User: The target is human SET domain-containing protein 9 (SETD9): MPGRLLRGLWQRWRRYKYRFVPWIALNLSHNPRTLRYVPEESKDKVISDEDVLGTLLKVFQALFLNDFNKQSEILSMLPESVKSKYQDLLAVEHQGVKLLENRHQQQSTFKPEEILYKTLGFSVAQATSSLISAGKGVFVTKGLVPKGAVVSMYPGTVYQKYEPIFFQSIGNPFIFRCLDGVLIDGNDKGISKVVYRSCNGRDRLGPLKMSDSTWLTSEIHNPLAVGQYVNNCSNDRAANVCYQEFDVPAVFPIELKQYLPNIAYSYDKQSPLRCVVLVALRDINQGEELFSNYYTIVS

The starting nanobody, numbered sequentially, is: QVQLQESGGGLVQPGGSLRLSCAASGFRFLYEYMNWVRQAPEKGLEWVSAITSEGGDTTYKDSVKGRFTVSRDNAKNTLYLQMNSLKPEDAAQYYCAKYTHKSEWGFDYRGQGTQVTVSS

Predicted complex (target, then binder):
């Protein structure tokens, strides 16, 4: 067989826009849902979708208001119905600029993890895992996480059930498989990083981004977006969080979409954007590492 | 293969109106967010307005908000910009634009543009 013909086929394969069988064979042949232990008192959904939505809106609103000096420019480009929700704050910022007072600028200096603590009563962050050889993990750094709290989000590019995910899926331990076969690629390196950034740039409404790309960087704006580093439970480490799937409703505030750490690979909008949150199965004390009850790694 | 062709520009007096059109081909227009950008003499490229693929959400530069309206007809693969209450500072070459994955630096595709001149 001439090597030029094989190279031509390989290049056409790389350029295919539709879904590809090797992804299915590489990922569906693994047992993606049977390696987790789910305690009898656990359920697929610990809290309602309304509670998930309410928590995300509360946190994202607080993040938005903490950065209001920059966010006021985005508000000027949005419909009056959105802008009117912030009219009092827009008036105060205008007066502060004229008076040159530093009080408002000090409010915009809070770190995202401090906003998380002020909003939910706890903070989480990634750090070296307590498991040898596990690399990174996620810890409760401040406060107490109550049972049923949303503690984290699983970031990444969202692929519909039969969309091909080829080079980015090979040897990728950060692929999350939803119950219905939707995949989230939470890898913050390599091809996965490039794909997410490309989708994020595609879905810009002027200067407004429709998803958060900062989870790919060292300066994360959404402090919940560390869920890809939550390690699986084991015999020695019982699970203290579960994954819960959530579809972003159509009424989600447009000015807050910039904090969603997920973006659809396919732009055809046949389905709502899938997100995955991590929910506490019990009270989790400060200093504890998070361990999930769902096997999230595909290799 | 992406083709964008702007039209509808011209000379108007301050306070006048124009409607710009952008005919699109060579890509799936229905699935793309679309933008209007402009370039005035001695200035860089300036973003003006954007619209989602289905037309459900729009954004505008603050200086044109309330005067300009972006819309699209996905059946005709056409983007529109209705410009009312035109001011001298609106005079520019207007382009429709789409973002591609090849560049993280902004819009990779735009047409030849259409000139809008506002003078007494």
């Amino acid at each position: 067989m001439p090597g030029r013909l094989l190279r031509g086929l390989w290049q056409r394969w790389r350029r295919y826009k539709y879904r590809f069988v090797p992804w299915i064979a590489l990922n569906l042949s693994h047992n993606p849902r049977t390696l987790r232990y789910v305690p009898e008192e656990s359920k697929d959904k610990v809290i309602s979708d309304e509670d998930v939505l309410g928590t995300l809106l509360k946190v994202f609103q607080a993040l938005f208001l903490n950065d209001f000096n920059k966010q006021s420019e985005i508000l000027s480009m949005l419909p009056e119905s959105v802008k009117s929700k912030y009219q009092d704050l827009l008036a105060v910022e205008h007066q502060g600029v004229k008076l040159l007072e530093n009080r408002h600028q000090q409010q915009s200096t809070f770190k995202p993890e401090e906003i998380l603590y002020k909003t939910l009563g706890f903070s989480v962050a990634q750090a070296t895992s307590s498991l040898i050889s596990a690399g990174k993990g996620v810890f409760v750094t401040k406060g107490l996480v109550p049972k049923g709290a949303v503690v984290s989000m699983y970031p990444g590019t969202v692929y519909q059930k039969y969309e091909p995910i080829f080079f980015q899926s090979i040897g990728n331990p950060f692929i999350f498989r939803c119950l219905d076969g939707v995949l989230i690629d939470g890898n913050d390196k390599g091809i996965s990083k490039v794909v997410y950034r490309s989708c994020n740039g595609r879905d810009r409404l002027g200067p407004l981004k429709m998803s958060d790309s900062t989870w790919l960087t060292s300066e994360i704006h959404n402090p919940l977006a560390v869920g890809q580093y939550v390690n699986n439970c084991s015999n020695d480490r019982a699970a203290n969080v579960c994954y819960q799937e959530f579809d972003v409703p159509a009424v989600f505030p447009i000015e807050l979409k910039q904090y969603l750490p997920n973006i659809a690979y396919s732009y055809d909008k046949q389905s709502p954007l899938r997100c995955v949150v991590l929910v506490a199965l019990r009270d989790i004390n400060q200093g504890e590492e998070l361990f999930s009850n769902y096997y999230t790694i595909v290799s | 293969q992406v083709q964008l062709q702007e039209s509808g520009g011209g000379l108007v007096q301050p306070g006048g109106s124009l409607r710009l059109s952008c005919a699109a081909s060579g890509f799936r227009f229905l699935y793309e967010y679309m933008n209007w950008v402009r370039q005035a003499p001695e200035k860089g490229l300036e973003w003006v307005s954007a619209i989602t693929s289905e037309g459900g959400d729009t954004t505008y530069k603050d200086s044109v908000k309330g005067r300009f309206t972006v819309s699209r007809d996905n059946a005709k693969n056409t983007l529109y910009l209705q410009m009312n209450s035109l001011k001298p500072e609106d005079a520019a070459q207007y382009y429709c634009a789409k973002y591609t994955h090849k560049s993280e630096w902004g819009f990779d595709y735009r047409g030849q543009g259409t000139q809008v001149t506002v003078s007494s």

Expert: All structures and binding effects here are computed predictions, not laboratory measurements.

User: If I mutate the binder's leucine 30 to glutamine, what happens to binding?

Expert: Predicted binding stays put. Neither residue at this CDR1 position makes steady contact with the target, and the starting design remains the current lead.

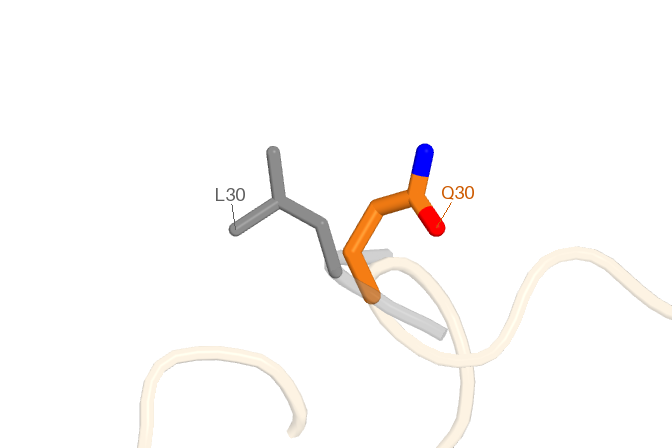
Leucine 30 (gray) to glutamine (orange), with no target residue (blue in other close-ups) near enough to draw. Each close-up shows one of several predicted models, with close polar atoms joined by dashes; the description keeps to bonds found in a majority of the models.

User: Is aspartate 57 to methionine likely to make the binder stickier?

Expert: No, it is predicted to be about as sticky. In CDR2, Asp57 rests against target Ile254. Met57 also reaches Pro79 and Leu205, but binder Thr59 loses target Met77, so gains and losses may cancel.

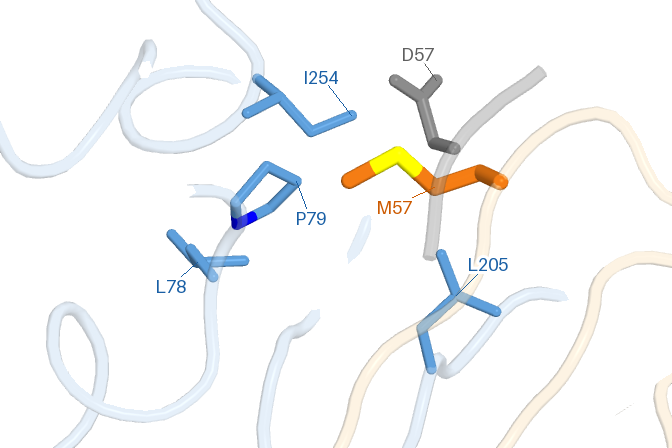
Aspartate 57 to methionine, with target Pro79, Leu205 and Ile254.

User: Should leucine 30 to asparagine be avoided?

Expert: Not necessarily; it is modelled as neutral. Like leucine, Asn30 has no lasting hold on the target, and the current lead stands.

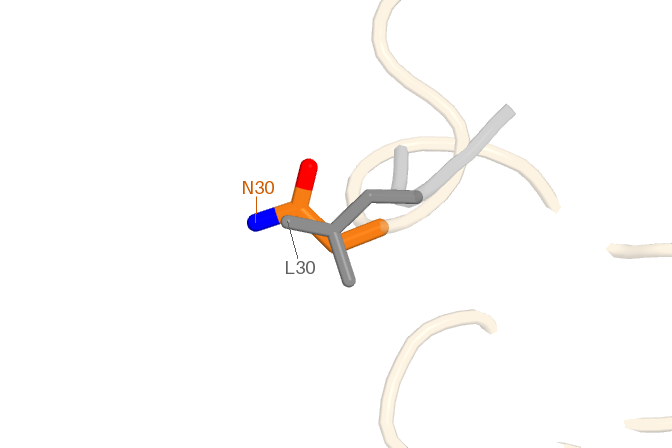
Leucine 30 to asparagine, with no target residue in range.

User: Explain briefly how leucine 30 to serine changes binding.

Expert: It boosts predicted binding, making this mutant the current lead. Unlike Leu30, Ser30 hydrogen-bonds through its backbone to target Lys269. Since glutamine and asparagine don't help, small size may matter more than polarity.

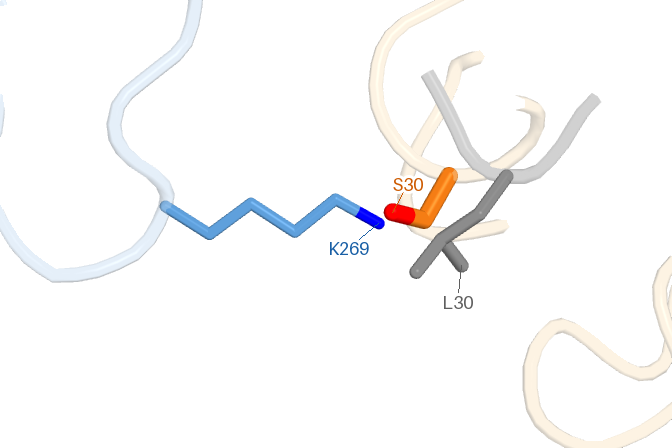
Leucine 30 to serine, with target Lys269.

User: What happens if I combine threonine 58 to glutamate with threonine 59 to phenylalanine?

Expert: Computed binding decreases, so neither is kept. In CDR2, Thr58 grazes the target, while Glu58 makes no steady contact. Phe59 keeps target Met77 and Leu205 and adds Leu78 and Ile254, but loses threonine's hydrogen bond to the Leu205 backbone. The binder also shifts, and either mutation could be responsible.

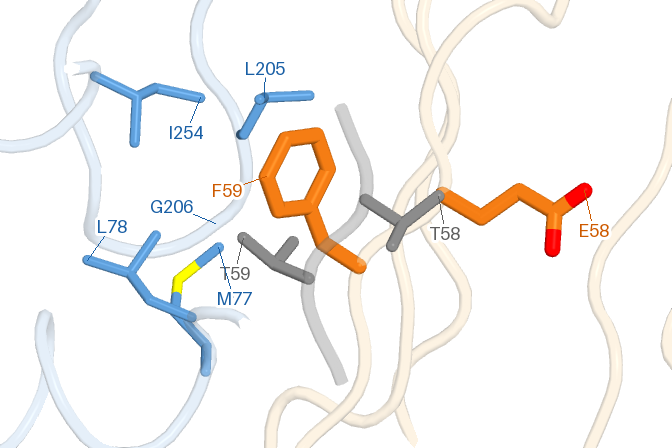
Threonine 58 to glutamate and threonine 59 to phenylalanine, with target Met77, Leu205 and Ile254.

User: Is asparagine 35 to arginine likely to make the binder stickier?

Expert: No, it is predicted to be far less sticky. Asn35, in CDR1, just brushes target Gly206, and with arginine the binder cannot be placed reliably. A long, charged side chain may not fit there.

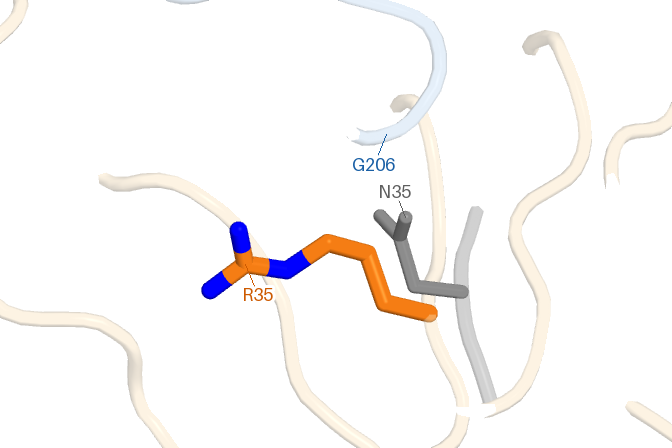
Asparagine 35 to arginine, with target Gly206.

User: Should asparagine 35 to glutamine be avoided?

Expert: Yes, expected binding drops sharply, again without a trustworthy binding position. Glutamine keeps the amide and adds just one carbon, suggesting little tolerance for extra length near target Gly206.

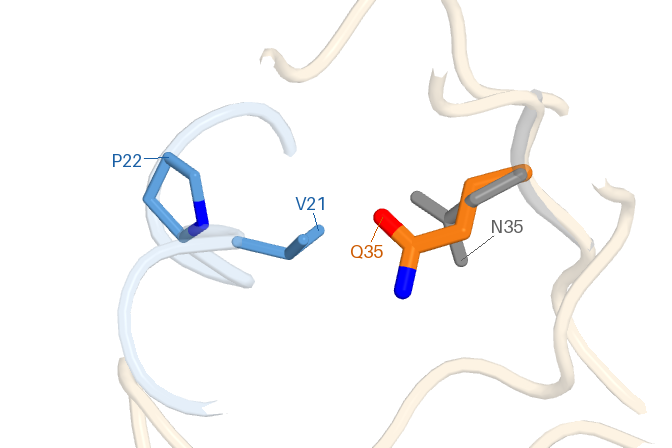
Asparagine 35 to glutamine, with the old binder overlaid on the new pose near target Val21 and Pro22.

User: How does tyrosine 33 to proline, with threonine 59 to tryptophan, change binding?

Expert: It severely erodes predicted binding. Tyr33, in CDR1, lies against target Asp203, Arg204, Leu205 and Met210, and Thr59 against Met77 and Leu205, but the mutant's placement is uncertain. Proline might distort the loop, or tryptophan might crowd the interface.

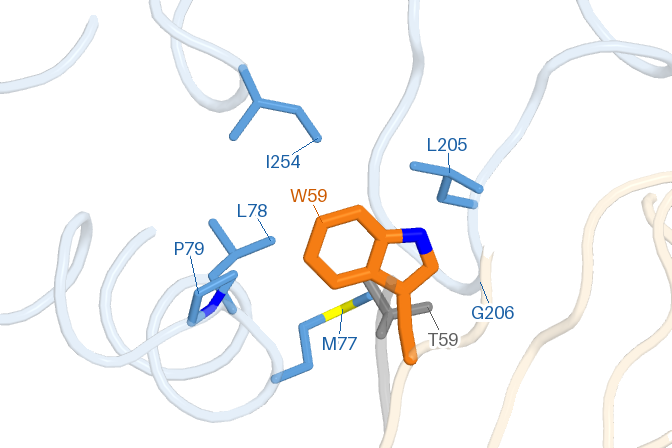
Threonine 59 to tryptophan, with target Met77, Leu205 and Ile254.

User: What happens if I introduce threonine 59 to tyrosine and histidine 101 to tyrosine?

Expert: Modelled binding increases, and this becomes the current lead. Tyr59 gives up the hydrogen bond to target Leu205 but spans hydrophobic Met77, Leu205 and Ile254. In CDR3, His101 touches only target Ser198, whereas Tyr101 also covers Val194 and Arg197, its backbone bonding to the latter. The binder shifts, and its Asn35 hydrogen-bonds to the target's Gly206 backbone. Both rings plausibly bury more surface, though neither earns the credit alone.

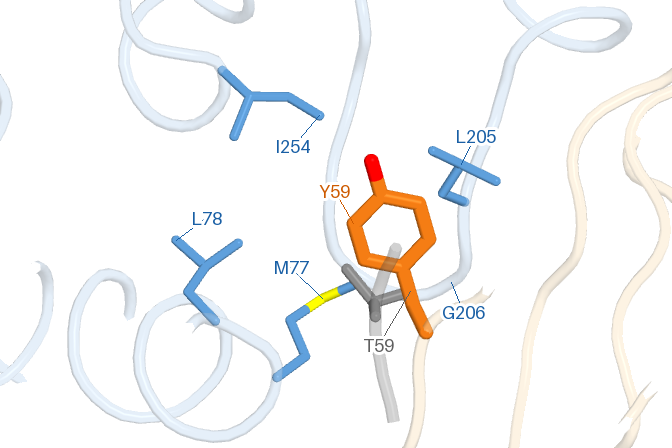
Threonine 59 to tyrosine, with target Met77, Leu205 and Ile254.

User: Are tyrosine 101 to tryptophan and lysine 102 to tryptophan likely to make it stickier?

Expert: No, predicted binding is about the same, so neither is kept. Trp101 covers the same three target residues without the bond to Arg197. Trp102 touches target Gly3, where lysine has no steady partner, apparently adding little.

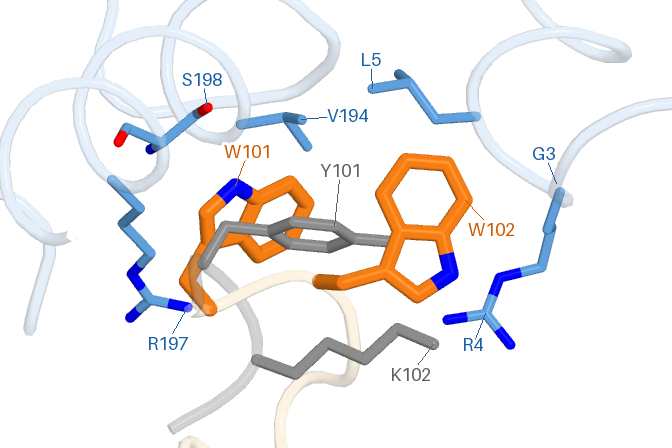
Tyrosine 101 and lysine 102 each to tryptophan, with target Gly3, Val194, Arg197 and Ser198.

User: Should tyrosine 33 to asparagine be avoided?

Expert: Not necessarily; it is computed as neutral, leaving the current lead in place. Asn33 loses target Arg204, but keeps the backbone-to-backbone bond with Arg202 and adds a hydrogen bond to the Asp203 backbone. The ring seems dispensable.

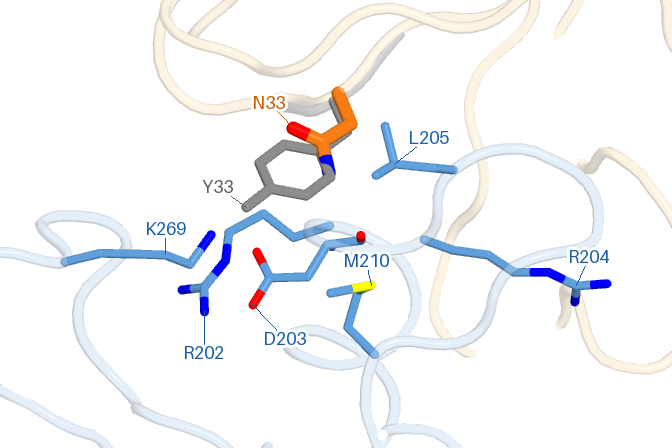
Tyrosine 33 to asparagine, with target Arg202 through Leu205.

User: Explain the effect of tyrosine 33 to arginine plus tryptophan 105 to glutamine.

Expert: It greatly erodes modelled binding. Arg33 holds target Asp203 but loses Arg202, Arg204 and Leu205, while Gln105 lacks tryptophan's faint contact with Arg204. Binder Asn35 also loses its hydrogen bond. A positive charge may sit poorly near two target arginines, but the mutations' effects cannot be separated.

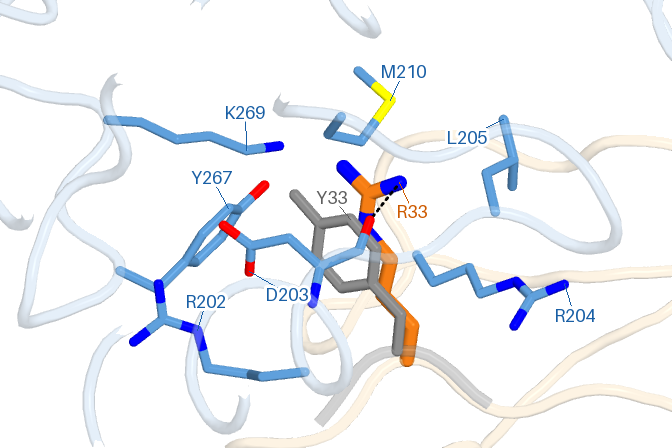
Tyrosine 33 to arginine, with target Arg202 through Leu205.

User: If I mutate tyrosine 99 to tryptophan, what happens?

Expert: Predicted binding falls steeply. Tyr99, in CDR3, nestles against target Gly201, Arg204 and Gly206, hydrogen-bonding to the Gly206 backbone. With tryptophan no dependable complex emerges, perhaps because it is bulkier and lacks the hydroxyl.

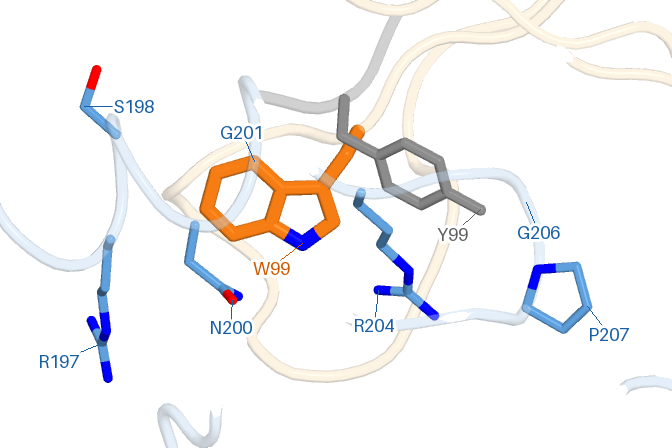
Tyrosine 99 to tryptophan, with target Gly201, Arg204 and Gly206.

User: Are tyrosine 33 to serine and lysine 102 to aspartate likely to make it stickier?

Expert: Yes, this mutant is predicted to be stickier and becomes the current lead. Ser33 sheds target Arg204 and Leu205 but retains Arg202 and Asp203. Unlike the unengaged lysine, Asp102 hydrogen-bonds to target Asn200 and Ser213. Its negative charge may suit this arginine-rich region, although neither mutation is tested alone.

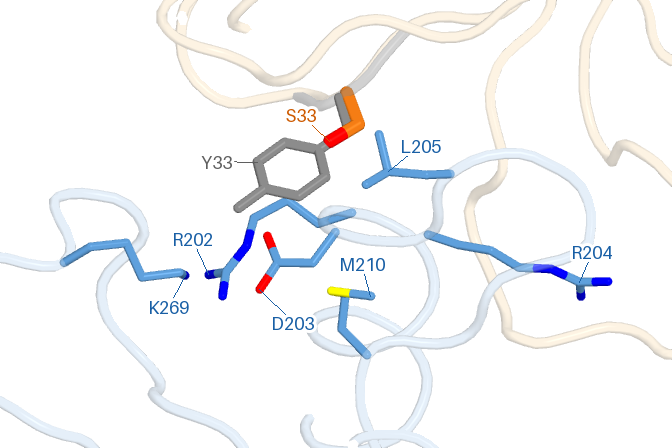
Tyrosine 33 to serine, with target Arg202 through Leu205.

User: Should glutamate 32 to tyrosine be avoided?

Expert: No, it slightly boosts expected binding and joins the current lead. Both residues lean on target Arg202, so the contacts don't explain the gain, though aromatic rings often pair well with arginine.

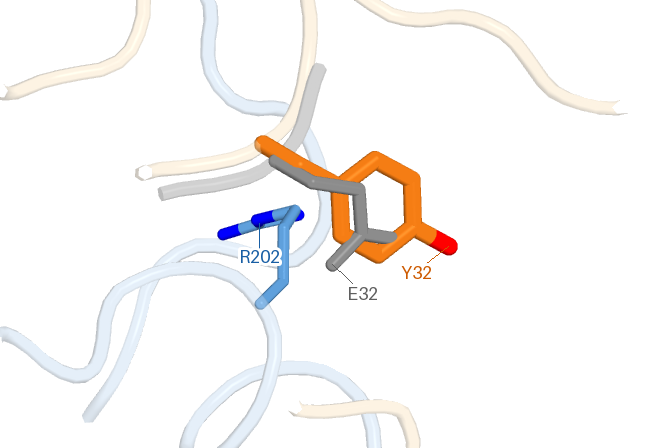
Glutamate 32 to tyrosine, with target Arg202.

User: How does asparagine 35 to tyrosine change binding?

Expert: It badly erodes computed binding. Tyr35 trades the hydrogen bond to target Gly206 for one to the Arg204 backbone and presses against Arg204 through Gly206. Binder Ser33 loses target Asp203, and binder Trp47 loses Gly206, suggesting that the ring displaces its neighbours.

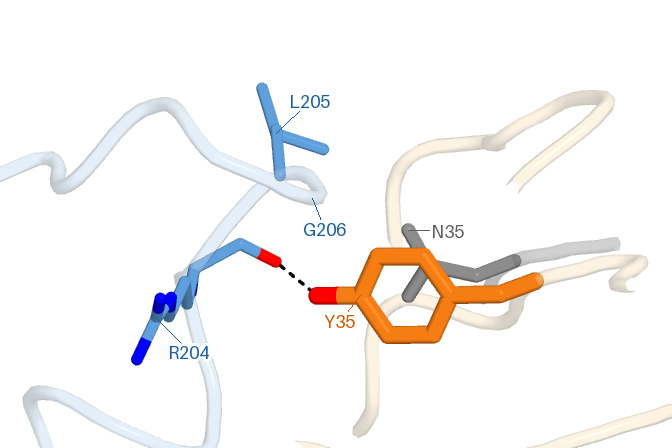
Asparagine 35 to tyrosine, with target Arg204, Leu205 and Gly206.

User: What happens if I introduce tyrosine 101 to tryptophan alone?

Expert: Predicted binding stays put, so tyrosine remains. Trp101 still covers target Val194 and Arg197 but loses the hydrogen bond to Arg197. Binder Asp102 loses bonds too, perhaps offset by binder Ser103 gaining contact with target Arg204.

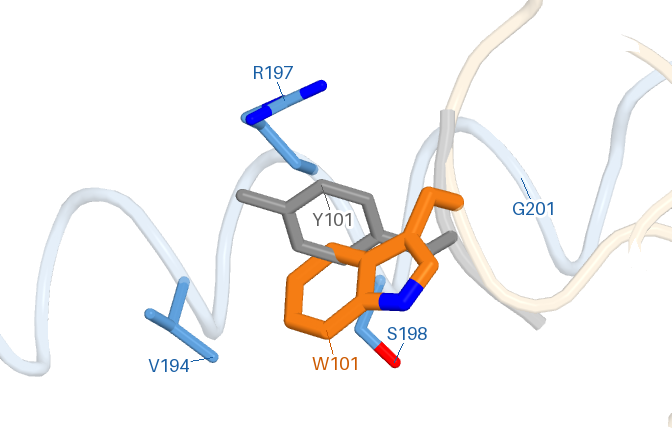
Tyrosine 101 to tryptophan, with target Val194 and Arg197.

User: Which design is best overall?

Expert: The current lead, carrying Ser30, Tyr32, Ser33, Tyr59, Tyr101 and Asp102, has a confidently modelled interface and is predicted to bind far better than the start: QVQLQESGGGLVQPGGSLRLSCAASGFRFSYYSMNWVRQAPEKGLEWVSAITSEGGDTYYKDSVKGRFTVSRDNAKNTLYLQMNSLKPEDAAQYYCAKYTYDSEWGFDYRGQGTQVTVSS

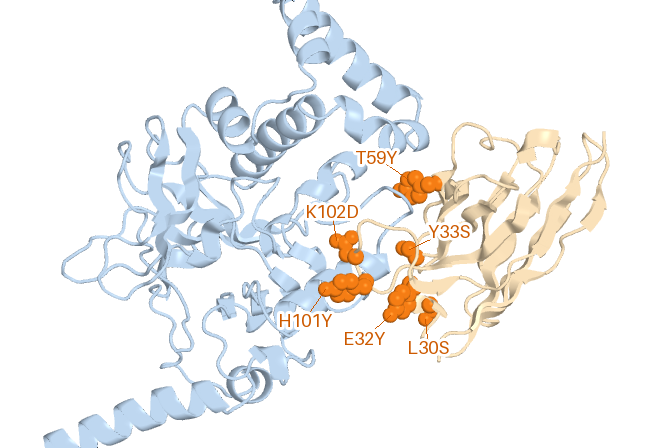
The final complex, with the target pale blue, the binder pale orange and mutated side chains as orange spheres.

User: What does this target want from a binder?

Expert: The predictions favor aromatic packing alongside well-placed polar groups. Binder Trp47 and Tyr59 cover target Met77, while binder Ala50, Thr52 and Tyr59 meet Leu205. In CDR3, Tyr99 bonds to the target's Gly206 backbone, and tyrosine or tryptophan at 101 covers target Val194 and Arg197. Aspartate appears to suit 102, forming salt bridges with target Arg204 and Lys209 in the final complex. In CDR1, the predictions favor serine at 30, mildly prefer tyrosine at 32, and accept a small polar residue at 33 that keeps the backbone bond to target Arg202.

They argue against enlarging Asn35 or putting tryptophan at 99. They also disfavor three pairs whose members cannot be blamed individually: Glu58 with Phe59, Pro33 with Trp59, and Arg33 with Gln105.